Substitutions in a minibinder designed against bacterial phosphoglycolate phosphatase

The target was a bacterial phosphoglycolate phosphatase, an enzyme that dephosphorylates 2-phosphoglycolate. The site lay mainly on helices and adjoining loops, where charged side chains were interspersed with nonpolar ones. No experiments were performed, and all structures and effects on binding were computational predictions.

Target sequence: MTIPKTALDQMELLVFDLDGTLVDSELDLANSVNATLETIGRMPLSVDLIASYVGQGVSVLISRALGAESTSELVERATEIFLSHYREHMLDHTATYPGVREALSELDGRKLAVLTNKPVRFSREMLKGLGLAHCFLQIYGGNSFENKKPDPIGLHRLMEETGAPASRTMMIGDSVSDVLAGRNAGAWTCGVNYGFGAPTLDEVPPDIRIDNLRELPKLLNGKS

Starting sequence of the 94-residue binder: MELEEREKDLRARIRSLKKKIGSVEDPEKREAAQQFLDEMLEALKTADLKEGKKVFNKLDIWQVLYAPAEFTEAIDSVQEDFEKVLKEKAKRKQ

Predicted structure:
């Protein structure tokens, strides 16, 4: 799949996922999941396995980490433990992927937003702590709306707020939920191959795929 | 706006939010959030950073797990201002 040159030239609104797209957060997420598992007497999981659970919101992450026999009460308790730990540790190792800061700087003439299934306050604090919050006109999280990605509600709200039509909007992410959210909103989709959700992109191919976020300004600014 | 005026405004918004949370159906979840908002008011009164951080985290978790989405921006706004006002009050107390 490809995006026509004319559509690339007219792109107005760029919407980014956070975990696995802008930030390499898998170690801090895994540490907090494993701290939670230890607290409730469970064995730790590998970082790679925990990373494969990320992208559908914190309750899904914890439910998957707990596995079979998880009651709703256990999931709630474990999620509370996780959030308490993660709030104190989410920036211990988390940093941007290579090329992300450069790419955002080269795109500053466009409307940039974050749409993540991560809770909104954690997302805003993470971006502030990394010095990136100012790049984005809006940051929305998993609890910003009644439905998370792949529901298009967040993309529709961003289109409404910016005036950008779907045909000039791009959703950039590392997982199937990002591609489906973009498709469901009628927006263009860009998959990043470097994110820890990228294996799922083969199942629901985005319109384009890139290996480094710096490729995006080259695609969008190369003719203007 | 001066600290005293910002705190007065914040307290009014906390009380308003506490009333609006009265519409949350689950009585246990409703009462927990209302308790946390009362604790925020108390932490502001005493300028207690440790208790303020504790209740901030409780409300943040409650928001993630239980809050209807319609409350998200109001809670986020209150928590942001609470953090700023409390830090400034505690600094003056030192």
């Amino acid at each position: 799949m490809t995006i026509p040159k004319t559509a690339l030239d007219q792109m107005e609104l760029l919407v980014f996922d956070l975990d696995g797209t802008l930030v390499d957060s898998e170690l801090d997420l895994a540490n907090s999941v494993n701290a939670t598992l230890e607290t409730i007497g469970r064995m730790p999981l590998s970082v790679d396995l925990i990373a494969s659970y990320v992208g559908q919101g914190v309750s899904v992450l914890i439910s998957r980490a707990l596995g079979a026999e998880s009651t709703s009460e256990l999931v709630e308790r474990a999620t509370e433990i996780f959030l308490s730990h993660y709030r104190e540790h989410m920036l211990d190792h988390t940093a941007t992927y290579p090329g992300v800061r450069e790419a955002l700087s080269e795109l500053d003439g466009r409307k940039l937003a974050v749409l993540t299934n991560k809770p909104v306050r954690f997302s805003r604090e993470m971006l502030k702590g990394l010095g990136l919050a100012h790049c984005f006109l809006q940051i929305y999280g998993g609890n910003s709306f009644e439905n998370k990605k792949p529901d298009p509600i967040g993309l529709h709200r961003l289109m409404e707020e910016t005036g950008a039509p779907a045909s000039r909007t791009m959703m950039i992410g590392d997982s199937v939920s990002d591609v489906l959210a973009g498709r469901n909103a009628g927006a263009w989709t860009c998959g990043v191959n470097y994110g820890f959700g990228a294996p799922t992109l083969d199942e629901v191919p985005p319109d384009i795929r890139i290996d480094n976020l710096r490729e995006l300004p080259k695609l969008l600014n190369g003719k203007s | 706006m001066e600290l005293e005026e910002r705190e007065k405004d914040l307290r009014a918004r906390i009380r308003s939010l506490k009333k609006k949370i009265g519409s949350v159906e689950d009585p246990e979840k409703r009462e927990a959030a209302q308790q946390f908002l009362d604790e925020m008011l108390e932490a502001l009164k005493t300028a207690d950073l440790k208790e303020g951080k504790k209740v901030f985290n409780k409300l943040d978790i409650w928001q993630v797990l239980y809050a209807p989405a319609e409350f998200t921006e109001a809670i986020d706004s209150v928590q942001e201002d609470f953090e700023k006002v409390l830090k400034e009050k505690a600094k003056r107390k030192q």

The binder met the target with its third and fourth helices. On helix 3, I61, V64 and L65 lay against a patch formed by target T79, E80, L83 and P119, while N57 and D60 engaged target R87. On helix 4, E73 and D76 paired with target arginines. Each candidate was made from, and compared with, the parent sequence, meaning the best design up to that point. All substitutions were in the binder.

The candidate containing I to P at position 61 and E to V at position 73 was predicted to bind more loosely. Proline kept the contact with target E80 but lost L83, and valine gave up the salt bridge to target R124. Bridges to target E88 and R121 also disappeared. Either a proline-distorted helix or the missing charge could have been responsible.

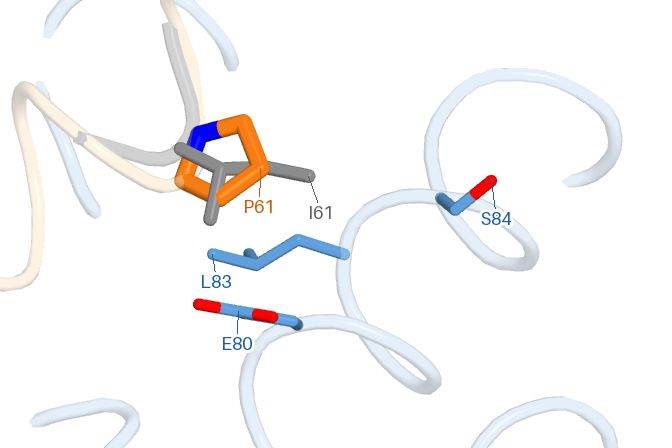
I to P at binder position 61, with the old side chain in gray, the new one in orange, and target E80, L83 and S84 in blue. Throughout, dashed lines are the polar contacts of just the one model drawn; some don't hold up in repeat predictions, and the text doesn't count them.

For A to E at position 12 with N to D at position 57, predicted affinity was about level, and the parent sequence was retained. Position 12, on helix 1, had no stable target contact in either form. Position 57 lost its hydrogen bond to target R87 and placed a negative charge near target E88, apparently at little net cost.

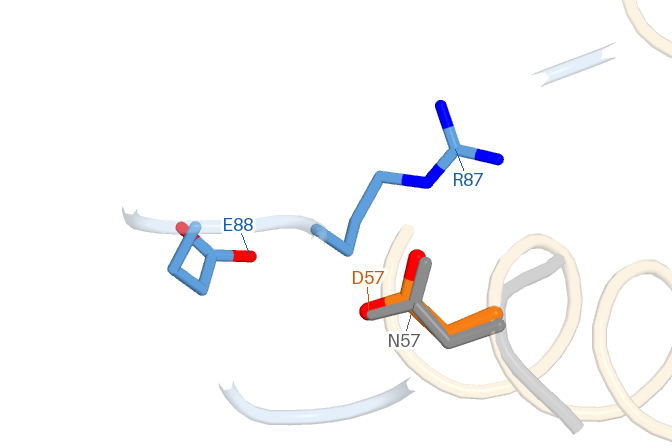
N to D at binder position 57, beside target R87 and E88.

Combining F to Y at position 56 with L to R at position 65 amounted to a large downgrade in modelled binding. Tyrosine still lay against target R87, but traded packing on target R121 for hydrogen bonds to R121 and E125. Arginine shifted from the leucine's partners, target T79 and E80, to T79 and E76, while binder Y66 lost its packing on target E76. The new hydrogen bonds may not have repaid the cost of partly burying polar groups.

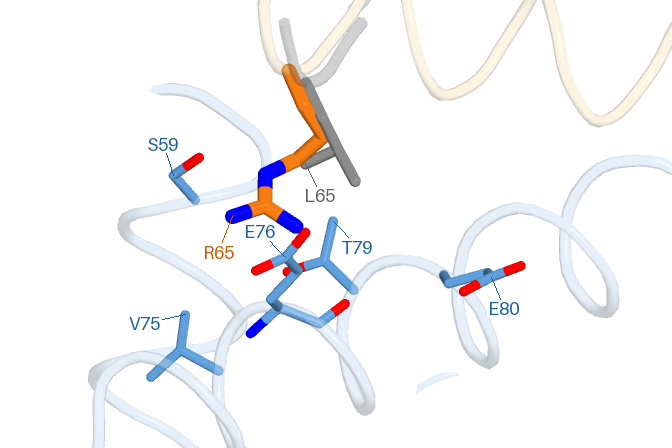
L to R at binder position 65, with target E76, T79 and E80 among its neighbours.

When E to W at position 80 was modelled, the stability of the complex was essentially unaffected. The helix 4 glutamate had only grazed target R121, whereas tryptophan rested on target E125 and K128. Losses elsewhere, including the contact of binder I61 with target L83, may have offset this gain. The substitution was not kept.

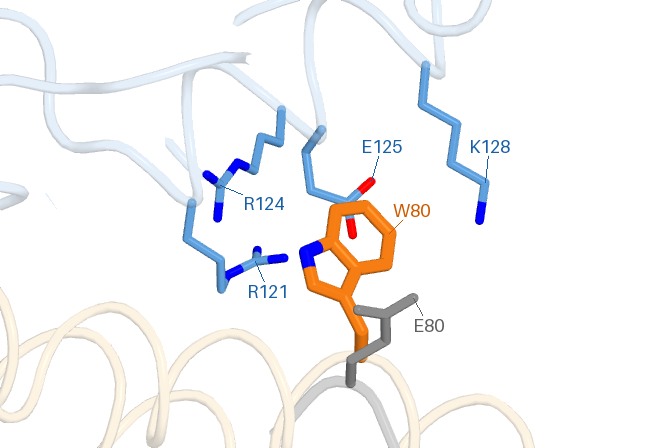
E to W at binder position 80, near target R121, R124, E125 and K128.

On its own, N to D at position 57 left the binder predicted to hold the target much as before, and it was not adopted. A salt bridge replaced the hydrogen bond to target R87, but repulsion from nearby target E88 plausibly cancelled the benefit.

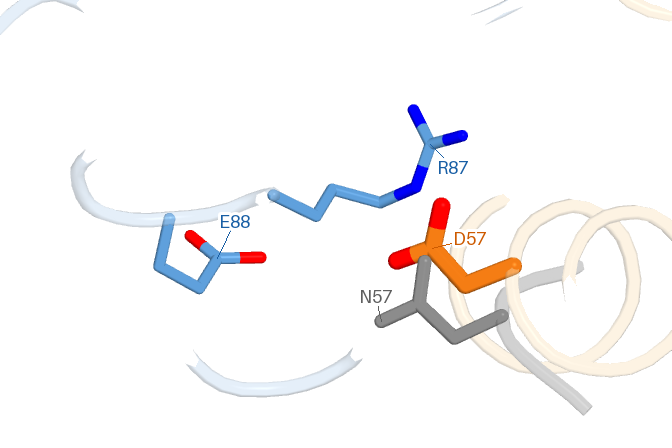
N to D at binder position 57, shown with target R87 and E88.

The change from Q to S at position 63 seemed to help predicted binding, and this candidate became the parent sequence. The helix 3 glutamine had only brushed target N143, and serine made no lasting contact. Binder D60 gained packing against target R121, while salt bridges from binder K53 and D76 to target E88 and R121, respectively, were lost. These contacts did not readily explain the improvement.

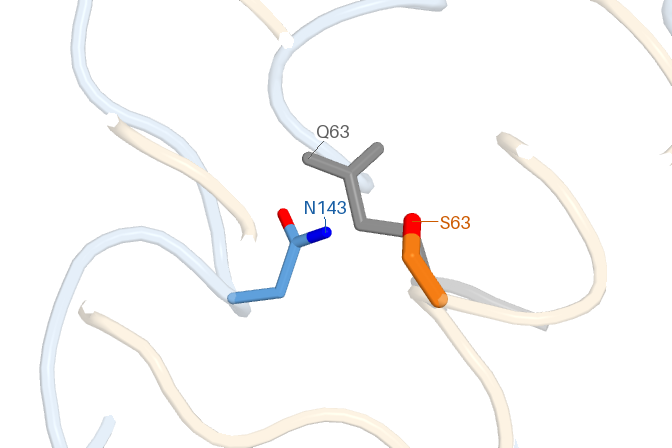
Q to S at binder position 63, near target N143.

The sequence containing L to F at position 65 was predicted to bind far more loosely. Phenylalanine retained target T79 and E80 and also reached target E76, so lost contacts were not the explanation. As perhaps with arginine earlier, a side chain larger than leucine may have fitted poorly against this target helix.

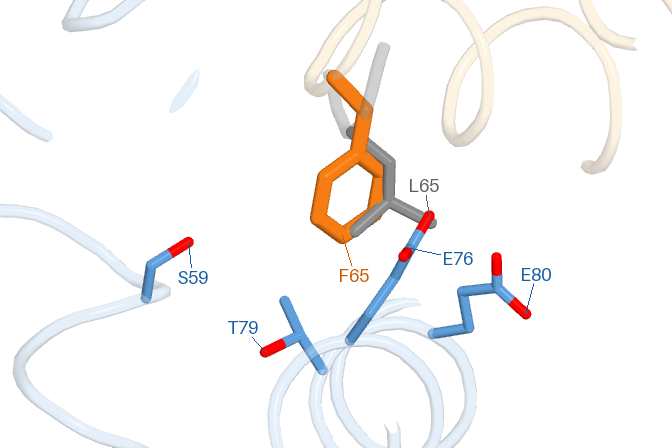
L to F at binder position 65, with target S59, E76, T79 and E80.

With K to E at position 50 and I to L at position 61, computed affinity went down. Position 50, on helix 3, made no persistent contact before or after. Isoleucine had touched target E80, L83 and S84, whereas leucine reached only L83. This suggested poorer packing, although the pair did not separate it from the charge reversal.

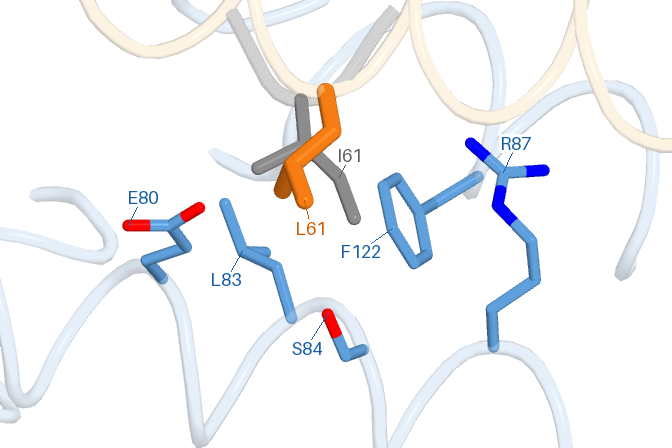
I to L at binder position 61, among target E80, L83, S84, R87 and F122.

E to D at position 83 was roughly neutral for predicted binding and was not carried forward. In the parent sequence this helix 4 glutamate formed a salt bridge with target R121, which the shorter aspartate did not maintain. That bridge therefore appeared to contribute little.

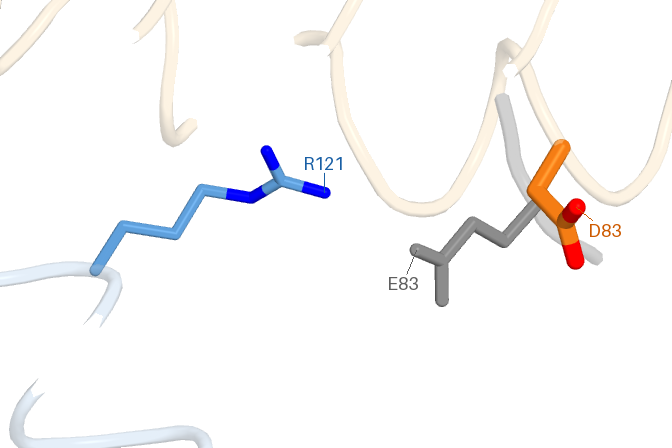
E to D at binder position 83, with target R121.

When N to L at position 57 and T to A at position 72 were modelled together, the complex was destabilized. Leucine still lay against target R87 but could not make the asparagine's hydrogen bond, which in this parent went to target R121. Threonine had packed against target N143 and hydrogen-bonded to its backbone, whereas alanine made only glancing contacts. New salt bridges from binder E73 and D76 apparently did not compensate.

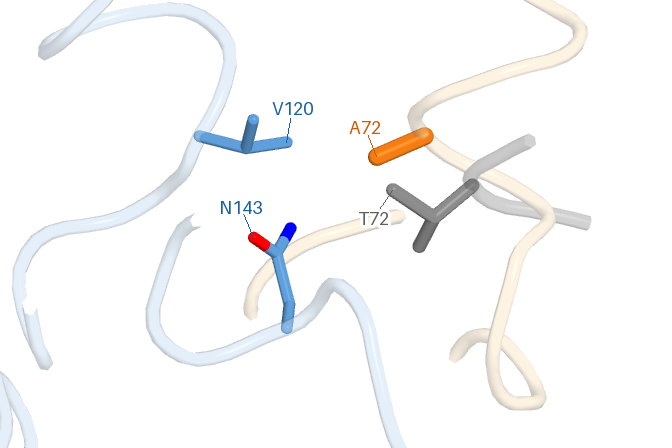
T to A at binder position 72, beside target V120 and N143.

Y to F at position 66 with D to E at position 76 made the binder hold the target far less tightly in the prediction. Phenylalanine packed against target E76, which tyrosine had scarcely touched in this parent, and binder K29 lost its salt bridge to that residue. At binder position 76, the longer glutamate lay along target R121 and R124 but lost the bridge to R124. Charge placement may have mattered, though neither substitution was tested alone.

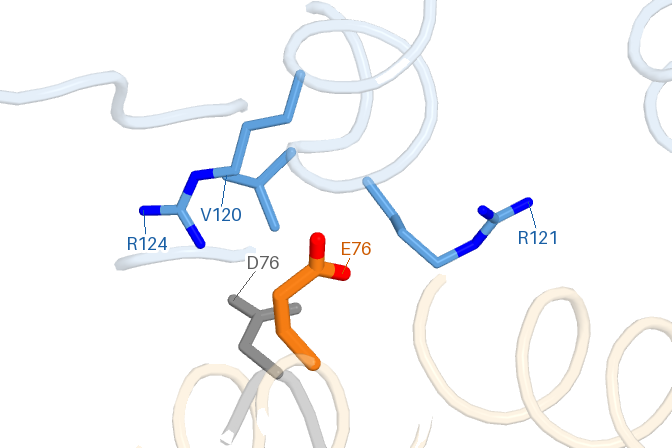
D to E at binder position 76, with target V120, R121 and R124.

Made alone, I to L at position 61 appeared to hurt predicted binding severely. Leucine kept target E80 and L83 but lost S84, a small change for so large an effect. Since the two side chains are isomers, the result suggested that the branching of isoleucine suited this surface better.

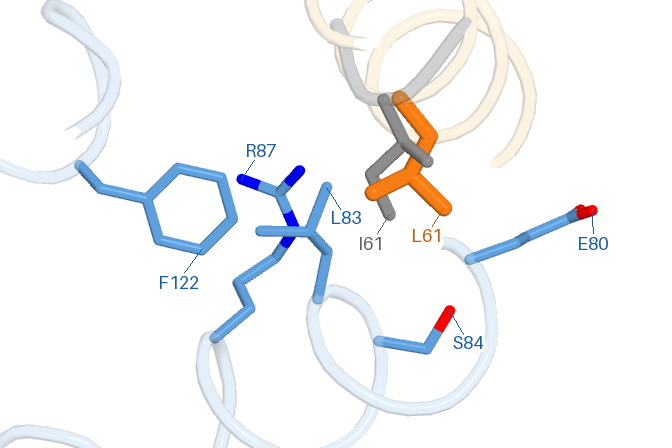
I to L at binder position 61, shown with target E80, L83, S84, R87 and F122.

The candidate containing N to D at position 57 and D to L at position 60 was predicted to bind more tightly and became the parent sequence. Binder D60 had formed salt bridges with target R87 and R121. Leucine instead packed against both arginines and target F122, while binder D57 gave up the hydrogen bond to target R121 and bridged to R87, despite lying near target E88. Bridges from binder K53 and E73 also returned. Leucine plausibly suited the aromatic ring and the nonpolar stems of the arginines. Aspartate alone had been neutral in an earlier parent, but leucine was never tested alone, so the gain may have required both.

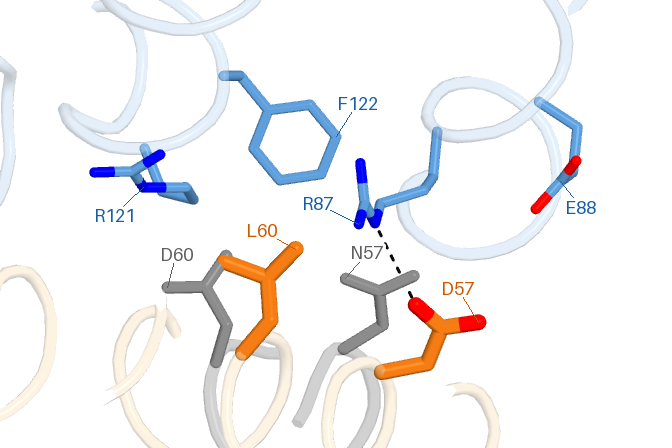
D to L at binder position 60 and N to D at position 57, with target R87, E88, R121 and F122.

For D to W at position 76, predicted affinity fell sharply. Tryptophan packed against target R121 and R124 and gained a backbone hydrogen bond to R121, but the salt bridges to both were lost. Together with the glutamate candidate, this suggested that packing here was a poor replacement for a well-placed charge.

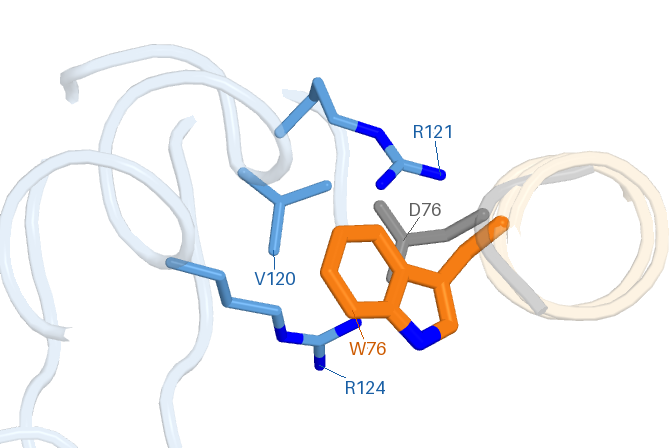
D to W at binder position 76, beside target V120, R121 and R124.

V to F at position 64 with Q to K at position 79 was a large downgrade in predicted binding, and the binder could no longer be placed reliably on the target. Valine had sat against target L83 and P119, and glutamine had lightly touched target R121. Crowding by the ring or repulsion between lysine and arginine was conceivable, but there were no dependable new contacts to judge by.

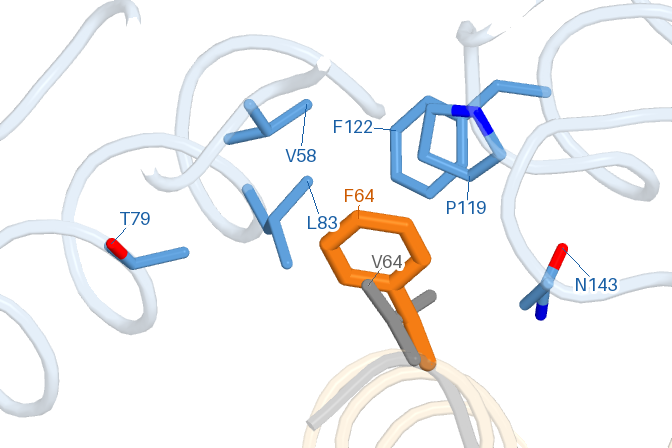
V to F at binder position 64, with surrounding target residues including L83, P119 and F122.

The best design carried Q to S at position 63, N to D at position 57 and D to L at position 60. It was predicted to be far better than the starting sequence, and its interface was modelled with confidence.

Final sequence: MELEEREKDLRARIRSLKKKIGSVEDPEKREAAQQFLDEMLEALKTADLKEGKKVFDKLLIWSVLYAPAEFTEAIDSVQEDFEKVLKEKAKRKQ

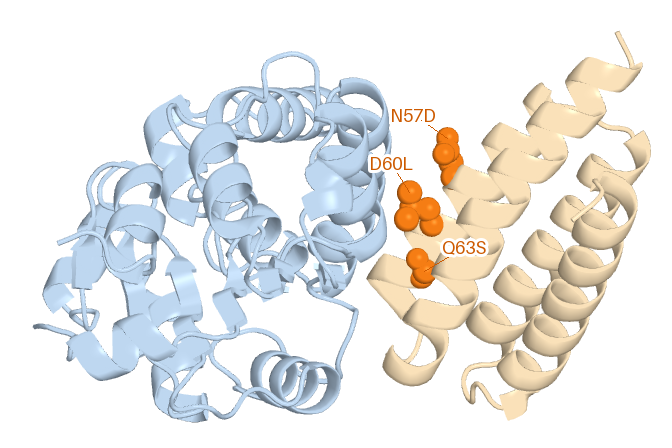
The whole final complex, with the target in pale blue, the binder in pale orange and the side chains that differ from the start as orange spheres.

Overall, the predictions favored a binder with closely fitting aliphatic side chains on helix 3: L60 against target R87, R121 and F122, I61 against target E80, V64 against target L83 and P119, and L65 against target T79. Around these they favored complementary charges, with binder D57 facing target R87, binder E73 facing target R124 and, most clearly, binder D76 bridging target R121 and R124. Serine was preferred to glutamine at binder position 63, for unclear reasons, and binder T72 supplied a hydrogen bond to the backbone of target N143. Single substitutions in the binder argued against leucine at 61, phenylalanine at 65 and tryptophan at 76. Paired ones cautioned, less conclusively, against proline at 61, a bulky ring at 64, arginine at 65, a longer acid at 76 and removal of the polar groups at 72 and 73.